Design review of an antibody Fv against a PH domain-containing protein

The binder covered a surface of β-strands and adjoining loops on a PH domain-containing protein from Pseudomonadota. This surface was rich in arginine, with exposed hydrophobic side chains along one strand and the target's N-terminus to one side. All structures and binding outcomes here were computed, and none was measured.

Target sequence: MAQVTELSKIRVPLGGQQIELQQIDHAEDGMSLLRIRIREGRRFTIFDIDPDTAQQWAQAMQHWADSQRRA

Starting design: VH: QVQLVQSGAEVKKPGSSVKVSCKASGGNISYLLISWVRQAPGQGLEWMGGILRYLDILNYAQKFQGRVTITADESTSTAYMELSSLRSEDTAVYYCARDRVQRDGNIWTLDLLLDIWGQGTTVTVSS VL: QSALTQPASVSASPGQSITISCTGTSSDIGDGDIGSWYQQHPGKAPKLLIFDVNKRASGVSHRFSGSKSGNTASLTISGLQAEDEADYYCASLDDSERYVFGTGTKVTVL

Computed backbone of the complex, before any changes:
């Protein structure tokens, strides 16, 4: 049975979606995964990513956000 | 096609526990989101909780928190709901029902629609 | 204990149309949506009729339609028939991923 740890929850003001991040730890002491949960009304979309993918995605999102502050 | 078959009627004394089973055929219980819903005589539907074993999802209605335990056994393809400290007001028909779940590779979509229902299990709590 | 309010009963003659309302508050349903409807005949398990506000489940008659305005969802049964005599429940999901059912409406065909 995996252990689930709540990390963050962000509400998107434009569309009202909730984006939730959780840590998933398996009993075998394997690599922790980052679970991404996106809620839109009653529907949830769920997938897990590894730390390297999470890092790449976070860097891309930060870079884009920084570029928008000058427009 | 998935079918849900529940255990038979139960008569219980106040203060005891009941464990209702819900066997899934035509699917793997670990990939099904199974909810439990009860209905007291002459009353409406009341959601108790749900489980999706593969994603380690387990959620309980606040009213039943501390009295209800929901589990799933992959080897027998059976979900269970156990309600403890029974009172006369727990007399009801207990249903299991499947929520619709879609999977595309590693992406899961939970639509939270109770589209397949078991036949119900009558639990009577009397002294 | 229900967060979604429905009329206790509605009746009409065969061939008429009826509408059942289902009202929640933003605090009861959070960011969730009143989006599904279930039919229950006496002694039977509930059956899904409508999901995503206005989509019919497989095999459900086109006489059933759903709509929503604000915190109120509506189920309309047109061309009322004797077999439509049943209890009807709306449902939503709160912010804690918990299912919330309406209080239920008994439909009587006169």
């Amino acid at each position: 049975m995996a252990q689930v740890t709540e990390l963050s929850k962000i509400r998107v003001p434009l569309g009202g979606q909730q984006i939730e991040l959780q840590q998933i730890d398996h009993a075998e002491d394997g690599m922790s995964l980052l679970r991404i949960r996106i809620r839109e009304g009653r529907r949830f979309t769920i997938f897990d990513i590894d730390p390297d993918t999470a890092q790449q995605w976070a860097q891309a999102m930060q870079h884009w956000a920084d570029s928008q502050r000058r427009a | 096609q998935v079918q849900l078959v529940q255990s038979g009627a139960e008569v219980k004394k106040p203060g005891s526990s009941v464990k209702v089973s819900c066997k899934a055929s035509g699917g793997n219980i670990s990939y099904l989101l199974i909810s439990w819903v009860r209905q007291a005589p002459g009353q409406g539907l009341e959601w108790m909780g749900g489980i999706l074993r593969y994603l380690d999802i387990l959620n309980y209605a606040q009213k039943f928190q501390g009295r209800v335990t929901i589990t799933a056994d992959e080897s027998t393809s059976t979900a269970y709901m156990e309600l403890s400290s029974l009172r006369s007001e727990d007399t009801a028909v207990y249903y299991c029902a499947r929520d619709r779940v879609q999977r595309d590779g590693n992406i899961w979509t939970l639509d939270l629609l109770l589209d397949i229902w078991g036949q119900g299990t009558t639990v009577t709590v009397s002294s | 204990q229900s967060a979604l309010t429905q009329p206790a009963s509605v009746s009409a003659s065969p061939g008429q149309s009826i509408t059942i309302s289902c009202t929640g508050t933003s605090s009861d349903i959070g960011d969730g949506d009143i989006g599904s409807w279930y039919q229950q005949h006496p002694g039977k398990a509930p059956k899904l009729l409508i999901f995503d506000v206005n989509k019919r489940a497989s095999g459900v008659s086109h006489r059933f339609s759903g709509s929503k305005s604000g915190n109120t969802a509506s189920l309309t049964i047109s061309g009322l028939q004797a077999e439509d005599e049943a209890d009807y429940y709306c449902a939503s999901l709160d912010d804690s991923e918990r299912y919330v059912f309406g209080t239920g409406t008994k439909v009587t065909v006169l």

Residues are numbered sequentially along each chain, without an antibody numbering scheme. Binder residues are marked heavy or light, and all others belong to the target.

At the start, heavy CDR3 paired with the target's backbone at F44 and I46, while heavy CDR2 reached R35 and A2. Acidic residues, mostly on the light chain, met R11, R37, R42 and R43.

1. With light G32P, binding was expected to stay level with the running best, then the starting design. The glycine in light CDR1 had only grazed R39, and proline made no lasting contact. Light D33 gained a hydrogen bond to the R42 backbone while light D95 lost its bond to R39, perhaps an even exchange. The mutation was not kept.

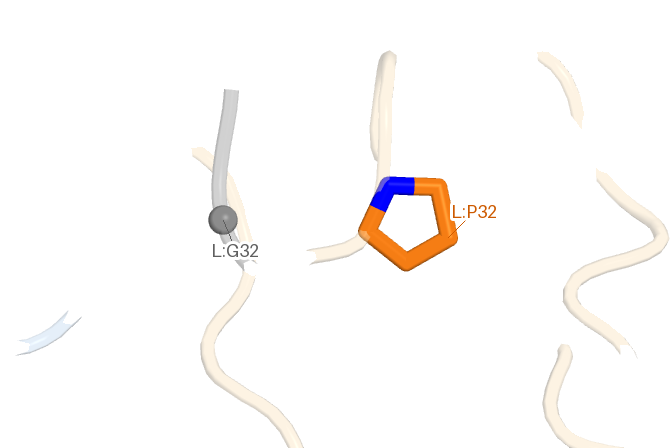
Light G32P is shown with the old binder laid onto the new pose, the old residue gray and the new orange; target residues, blue in other close-ups, are too distant to appear. Each close-up shows one of several predicted models, with close polar atoms joined by dashes; a bond that most other predictions lack is treated as absent in the text.

2. According to the model, heavy L55I with light F51M likely had no effect on binding. In heavy CDR2, isoleucine kept the backbone hydrogen bond to R35 but moved its packing from R35 to I46. The light framework position gave up only a faint contact with R42, so it probably had little to lose. Neither mutation was kept.

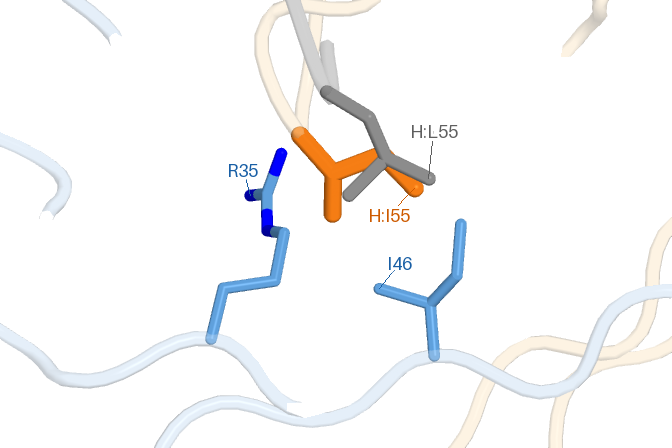
Heavy L55I is shown with target R35 and I46.

3. Given heavy L55A, the mutant was expected to equal the running best in binding. Alanine lost the packing against R35 but retained the backbone hydrogen bond, which needs no long side chain. Heavy I57 took up contact with I46 as heavy L110 released it. The leucine side chain seemed dispensable in this setting, but the running best stood.

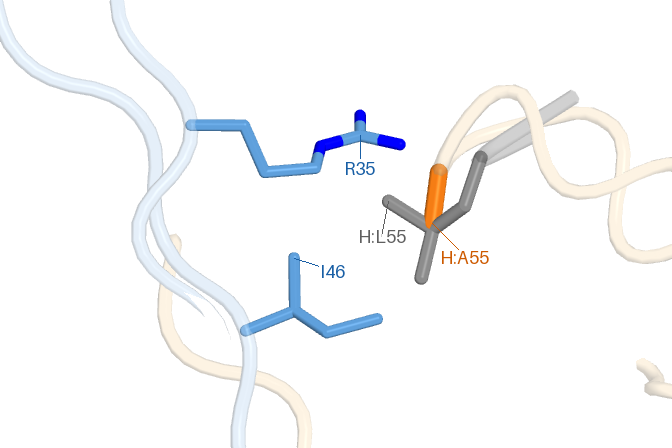
Heavy L55A is shown with target R35 and I46.

4. With heavy L110D and light D31F, predicted binding stayed level with the running best. The aspartate in heavy CDR3 lost leucine's packing against F44 and I46, and its backbone pairing moved from F44 to R42 as the pose shifted. Light F31 traded a salt bridge to R11 and a hydrogen bond to Q18 for packing against those residues, R39 and G41. The new aromatic contacts may have offset the loss of hydrophobic cover on the strand. Both mutations were dropped.

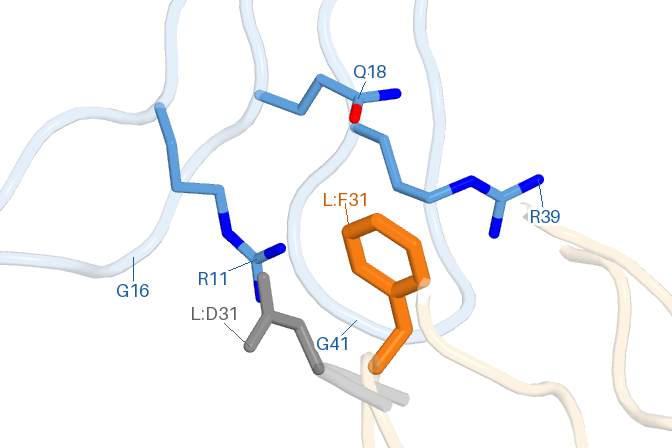
Light D31F is shown with target R11, G16, Q18, R39 and G41.

5. The model suggested that heavy W108L with light F51Q left binding about the same. Heavy position 108 held I46 through a bond between backbones, which leucine made just as tryptophan had. Light Q51, like the phenylalanine before it, only brushed R42. Neither aromatic ring appeared essential, and neither mutation was carried forward.

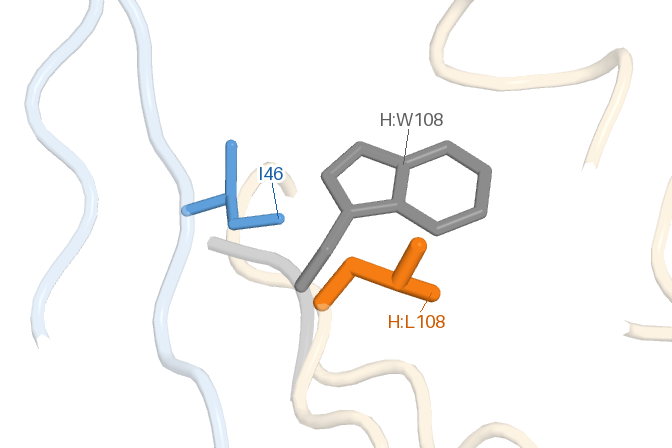
Heavy W108L is shown with target I46.

6. Given heavy L55M, the mutant was expected to surpass the running best in binding. Methionine kept the backbone bond to R35 and shifted its packing to I46, while heavy D56 gained a salt bridge with R35. R42 gained a bond to light A91 and lost those to heavy D111 and light D52. Isoleucine had also reached I46 without benefit, so the flexible methionine may have helped by leaving R35 free to pair with the aspartate. This became the running best.

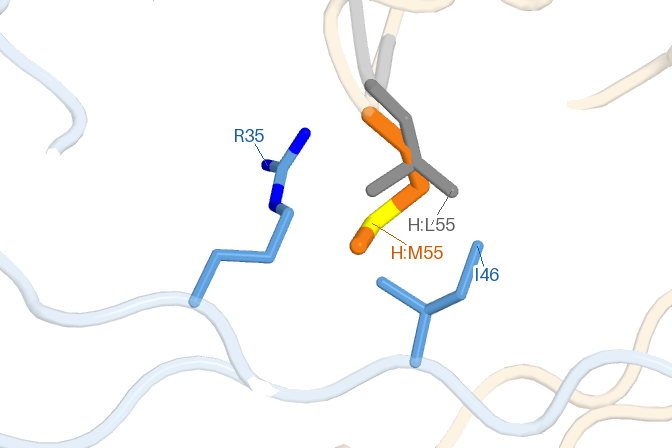
Heavy L55M is shown with target R35 and I46.

7. With heavy N106I and light S92T, binding was expected to decrease relative to the running best. Heavy I106 rested against F47, where asparagine had only skimmed I46 and F47, and light T92 lost a marginal contact with R42. That arginine regained light D52 but lost light A91. These contacts did not clearly explain the decline, and the pair was discarded.

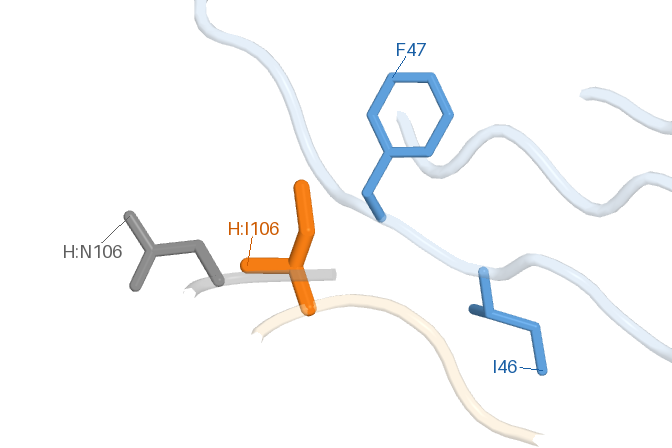
Heavy N106I is shown with target I46 and F47.

8. According to the model, heavy L112Y with light G32W likely enhanced binding. Tyrosine kept leucine's contact with F44 and added both packing and backbone pairing with R42. An aromatic ring can lie against arginine as well as phenylalanine, which may have suited this spot. Light W32 had no settled contact, where glycine had grazed G41. Salt bridges to R35 and R11 were lost, and light D52 regained R42. Neither mutation was tested alone, and both entered the running best.

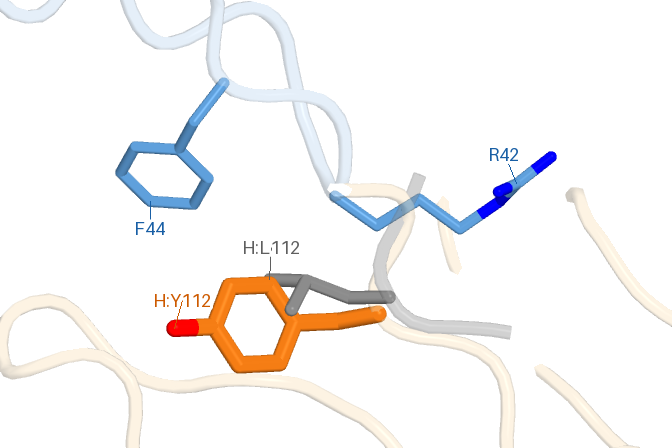
Heavy L112Y is shown with target R42 and F44.

9. Given heavy M55L and light I34D, the mutant was expected to bind better than the running best. The restored leucine kept methionine's contacts with R35 and I46. Light I34 had lain against G41 and R42, whereas aspartate stayed against R42 and hydrogen-bonded to its backbone, plausibly a better match for this basic loop. Heavy Y112 lost its backbone pairing, but heavy I107 met F47 and heavy D56 recovered the R35 salt bridge, which therefore did not require methionine. Both mutations were kept.

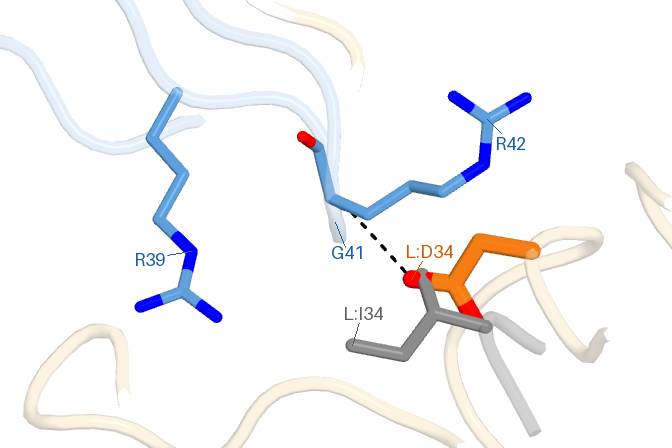
Light I34D is shown with target R39, G41 and R42.

10. With heavy Y112M and light W32Y, predicted binding fell below the running best. Methionine still touched R42 and F44 and paired with the R42 backbone. Light W32 had by now settled across G16, E40 and G41, whereas the smaller tyrosine met R39 and G41. The R35 salt bridge and the heavy I107 contact with F47 also disappeared. Losing either original ring could have contributed, and both were retained.

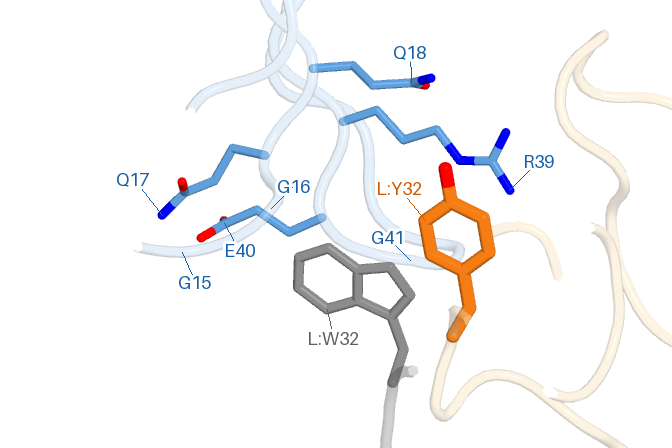
Light W32Y is shown with target G15 to Q18 and R39 to G41.

11. The model indicated that heavy D56K with light D94Y likely diminished binding greatly. Heavy D56 had bonded to the A2 backbone, touched A2 and V4, and paired with R35. Lysine kept only the packing against A2, and its positive charge was probably unwelcome near the arginine. In light CDR3, tyrosine lost the backbone bond to R39, and packing on F44, I46 and F47 thinned elsewhere. Both mutations removed an acid facing a basic surface, and both were rejected.

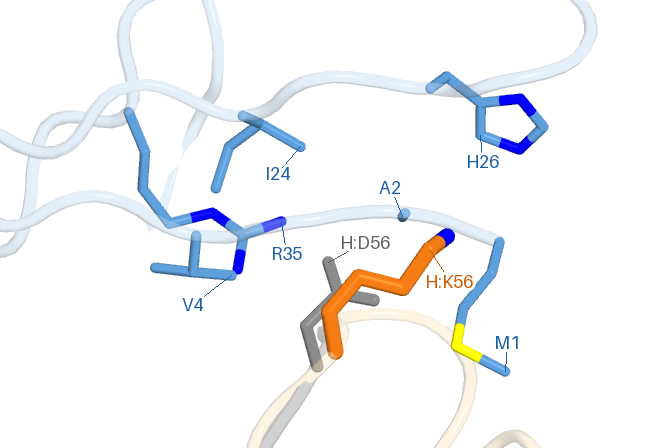
Heavy D56K is shown with nearby target residues, including A2, V4 and R35.

12. Given heavy Y54A and heavy D56S, the mutant was expected to surpass the running best in binding. Alanine removed a tyrosine that had scarcely reached R35. Serine kept the hydrogen bond to the A2 backbone and nestled against M1 and A2, giving up V4 and the R35 salt bridge, while heavy L55 added packing against R35. A small polar residue thus seemed sufficient beside the N-terminus, although the gain could have come from either mutation. Both were carried forward.

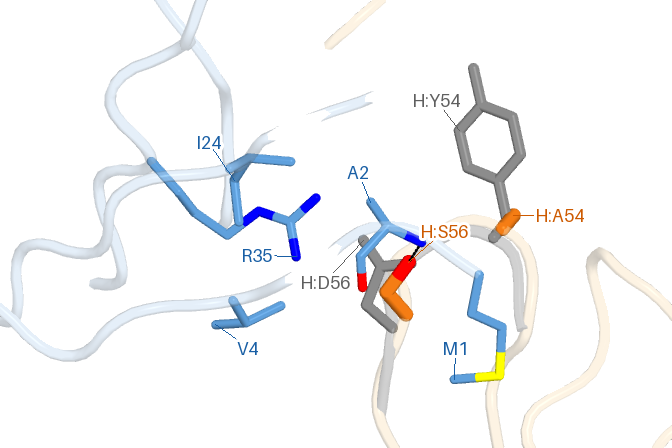
Heavy D56S and heavy Y54A are shown with target M1, A2, V4, I24 and R35.

13. With heavy N28S and heavy T109W, binding was expected to remain level with the running best. Heavy position 28 made no stable contact as either residue. At heavy 109, threonine's packing against R43 gave way to tryptophan's against T45, so the extra bulk apparently just relocated a contact. Neither mutation was adopted.

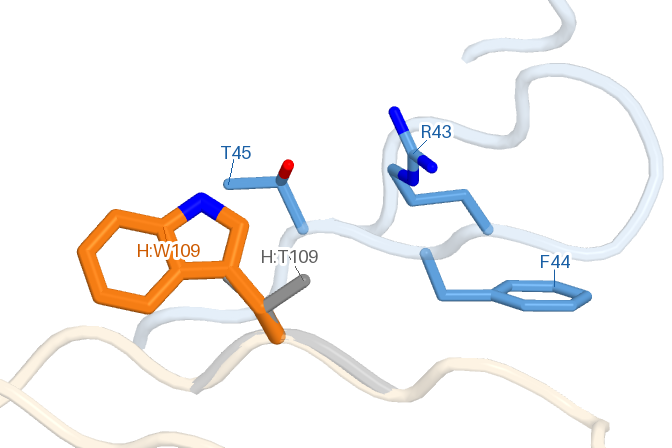
Heavy T109W is shown with target R43, F44 and T45.

14. According to the model, heavy Y112D with light D52S likely weakened binding by a large margin. Heavy D112 still reached R42 and F44, but put a charge where a ring had met the phenylalanine. Light S52 lost the salt bridge to R42, as did heavy D111, and heavy L110 no longer packed against F44. Poorer cover of F44 and poorer charge pairing at R42 were both plausible causes. The running best was unchanged.

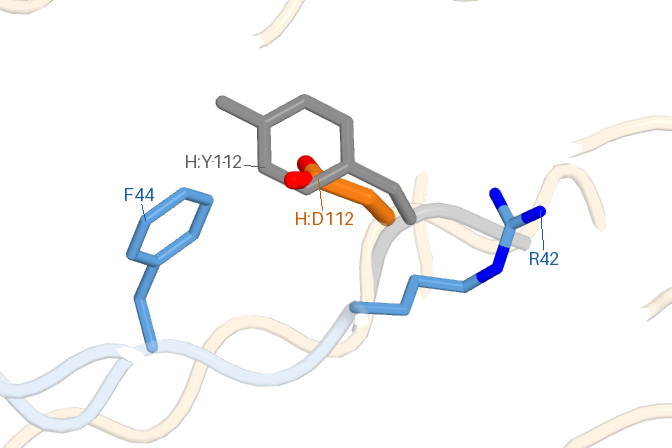
Heavy Y112D is shown with target R42 and F44.

15. Given heavy I57L and light D94Y, the mutant was expected to fall short of the running best in binding. Heavy position 57 stayed peripheral, losing a faint contact with I46. Light Y94 again lost the backbone bond to R39, while heavy L110 lost packing on F44 and light W32 withdrew from Q17 and E40. Both mutants containing light D94Y fared worse, which cast suspicion on it without isolating it. The pair was dropped.

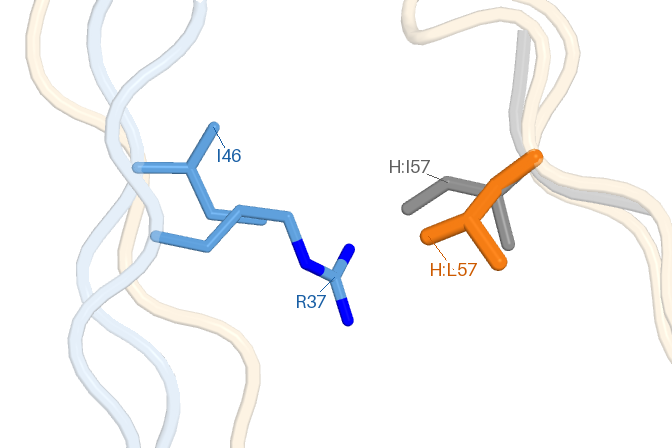
Heavy I57L is shown with target R37 and I46.

The best design overall was mutant 12, predicted to bind far better than the start and modelled with a confident interface. It carried heavy Y54A, heavy D56S, heavy L112Y, light G32W and light I34D, with heavy position 55 back at leucine.

Final design: VH: QVQLVQSGAEVKKPGSSVKVSCKASGGNISYLLISWVRQAPGQGLEWMGGILRALSILNYAQKFQGRVTITADESTSTAYMELSSLRSEDTAVYYCARDRVQRDGNIWTLDYLLDIWGQGTTVTVSS VL: QSALTQPASVSASPGQSITISCTGTSSDIGDWDDGSWYQQHPGKAPKLLIFDVNKRASGVSHRFSGSKSGNTASLTISGLQAEDEADYYCASLDDSERYVFGTGTKVTVL

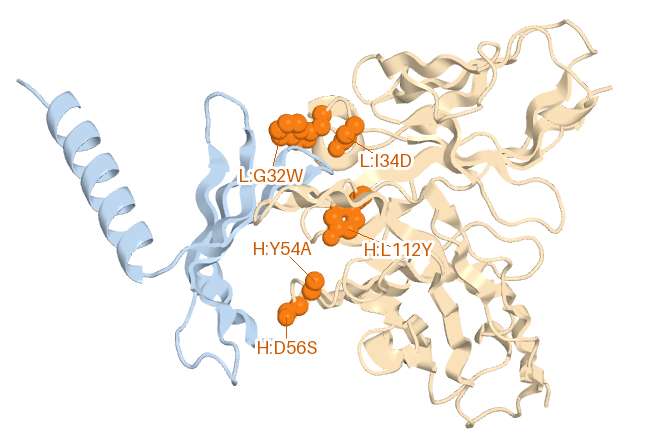
The final complex is shown with the target pale blue, the binder pale orange and the side chains that differ from the start as orange spheres.

The predictions favored a binder whose heavy CDR3 paired with the target backbone from R42 to I46, through heavy positions 108, 110 and 112. Leucine at heavy 110 and tyrosine at heavy 112 covered F44, while heavy 108 and 109 tolerated other side chains. Acids ringed this core, with heavy D111 at R42 and R43, light D52 at R42, and light E97 at R37. The favored light chain also had tryptophan at 32 across G16 and the E40–G41 turn, aspartate at 34 against R42, and aspartate at 94 with its backbone bonded to R39. In heavy CDR2, position 55 accepted several nonpolar side chains, and the best design combined alanine at 54 with a small hydrogen-bonding residue at 56.

The predictions argued against lysine at heavy 56, aspartate at heavy 112, and removing the acids at light 52 or light 94. Each of these was tried only alongside another mutation, so their separate costs remained uncertain.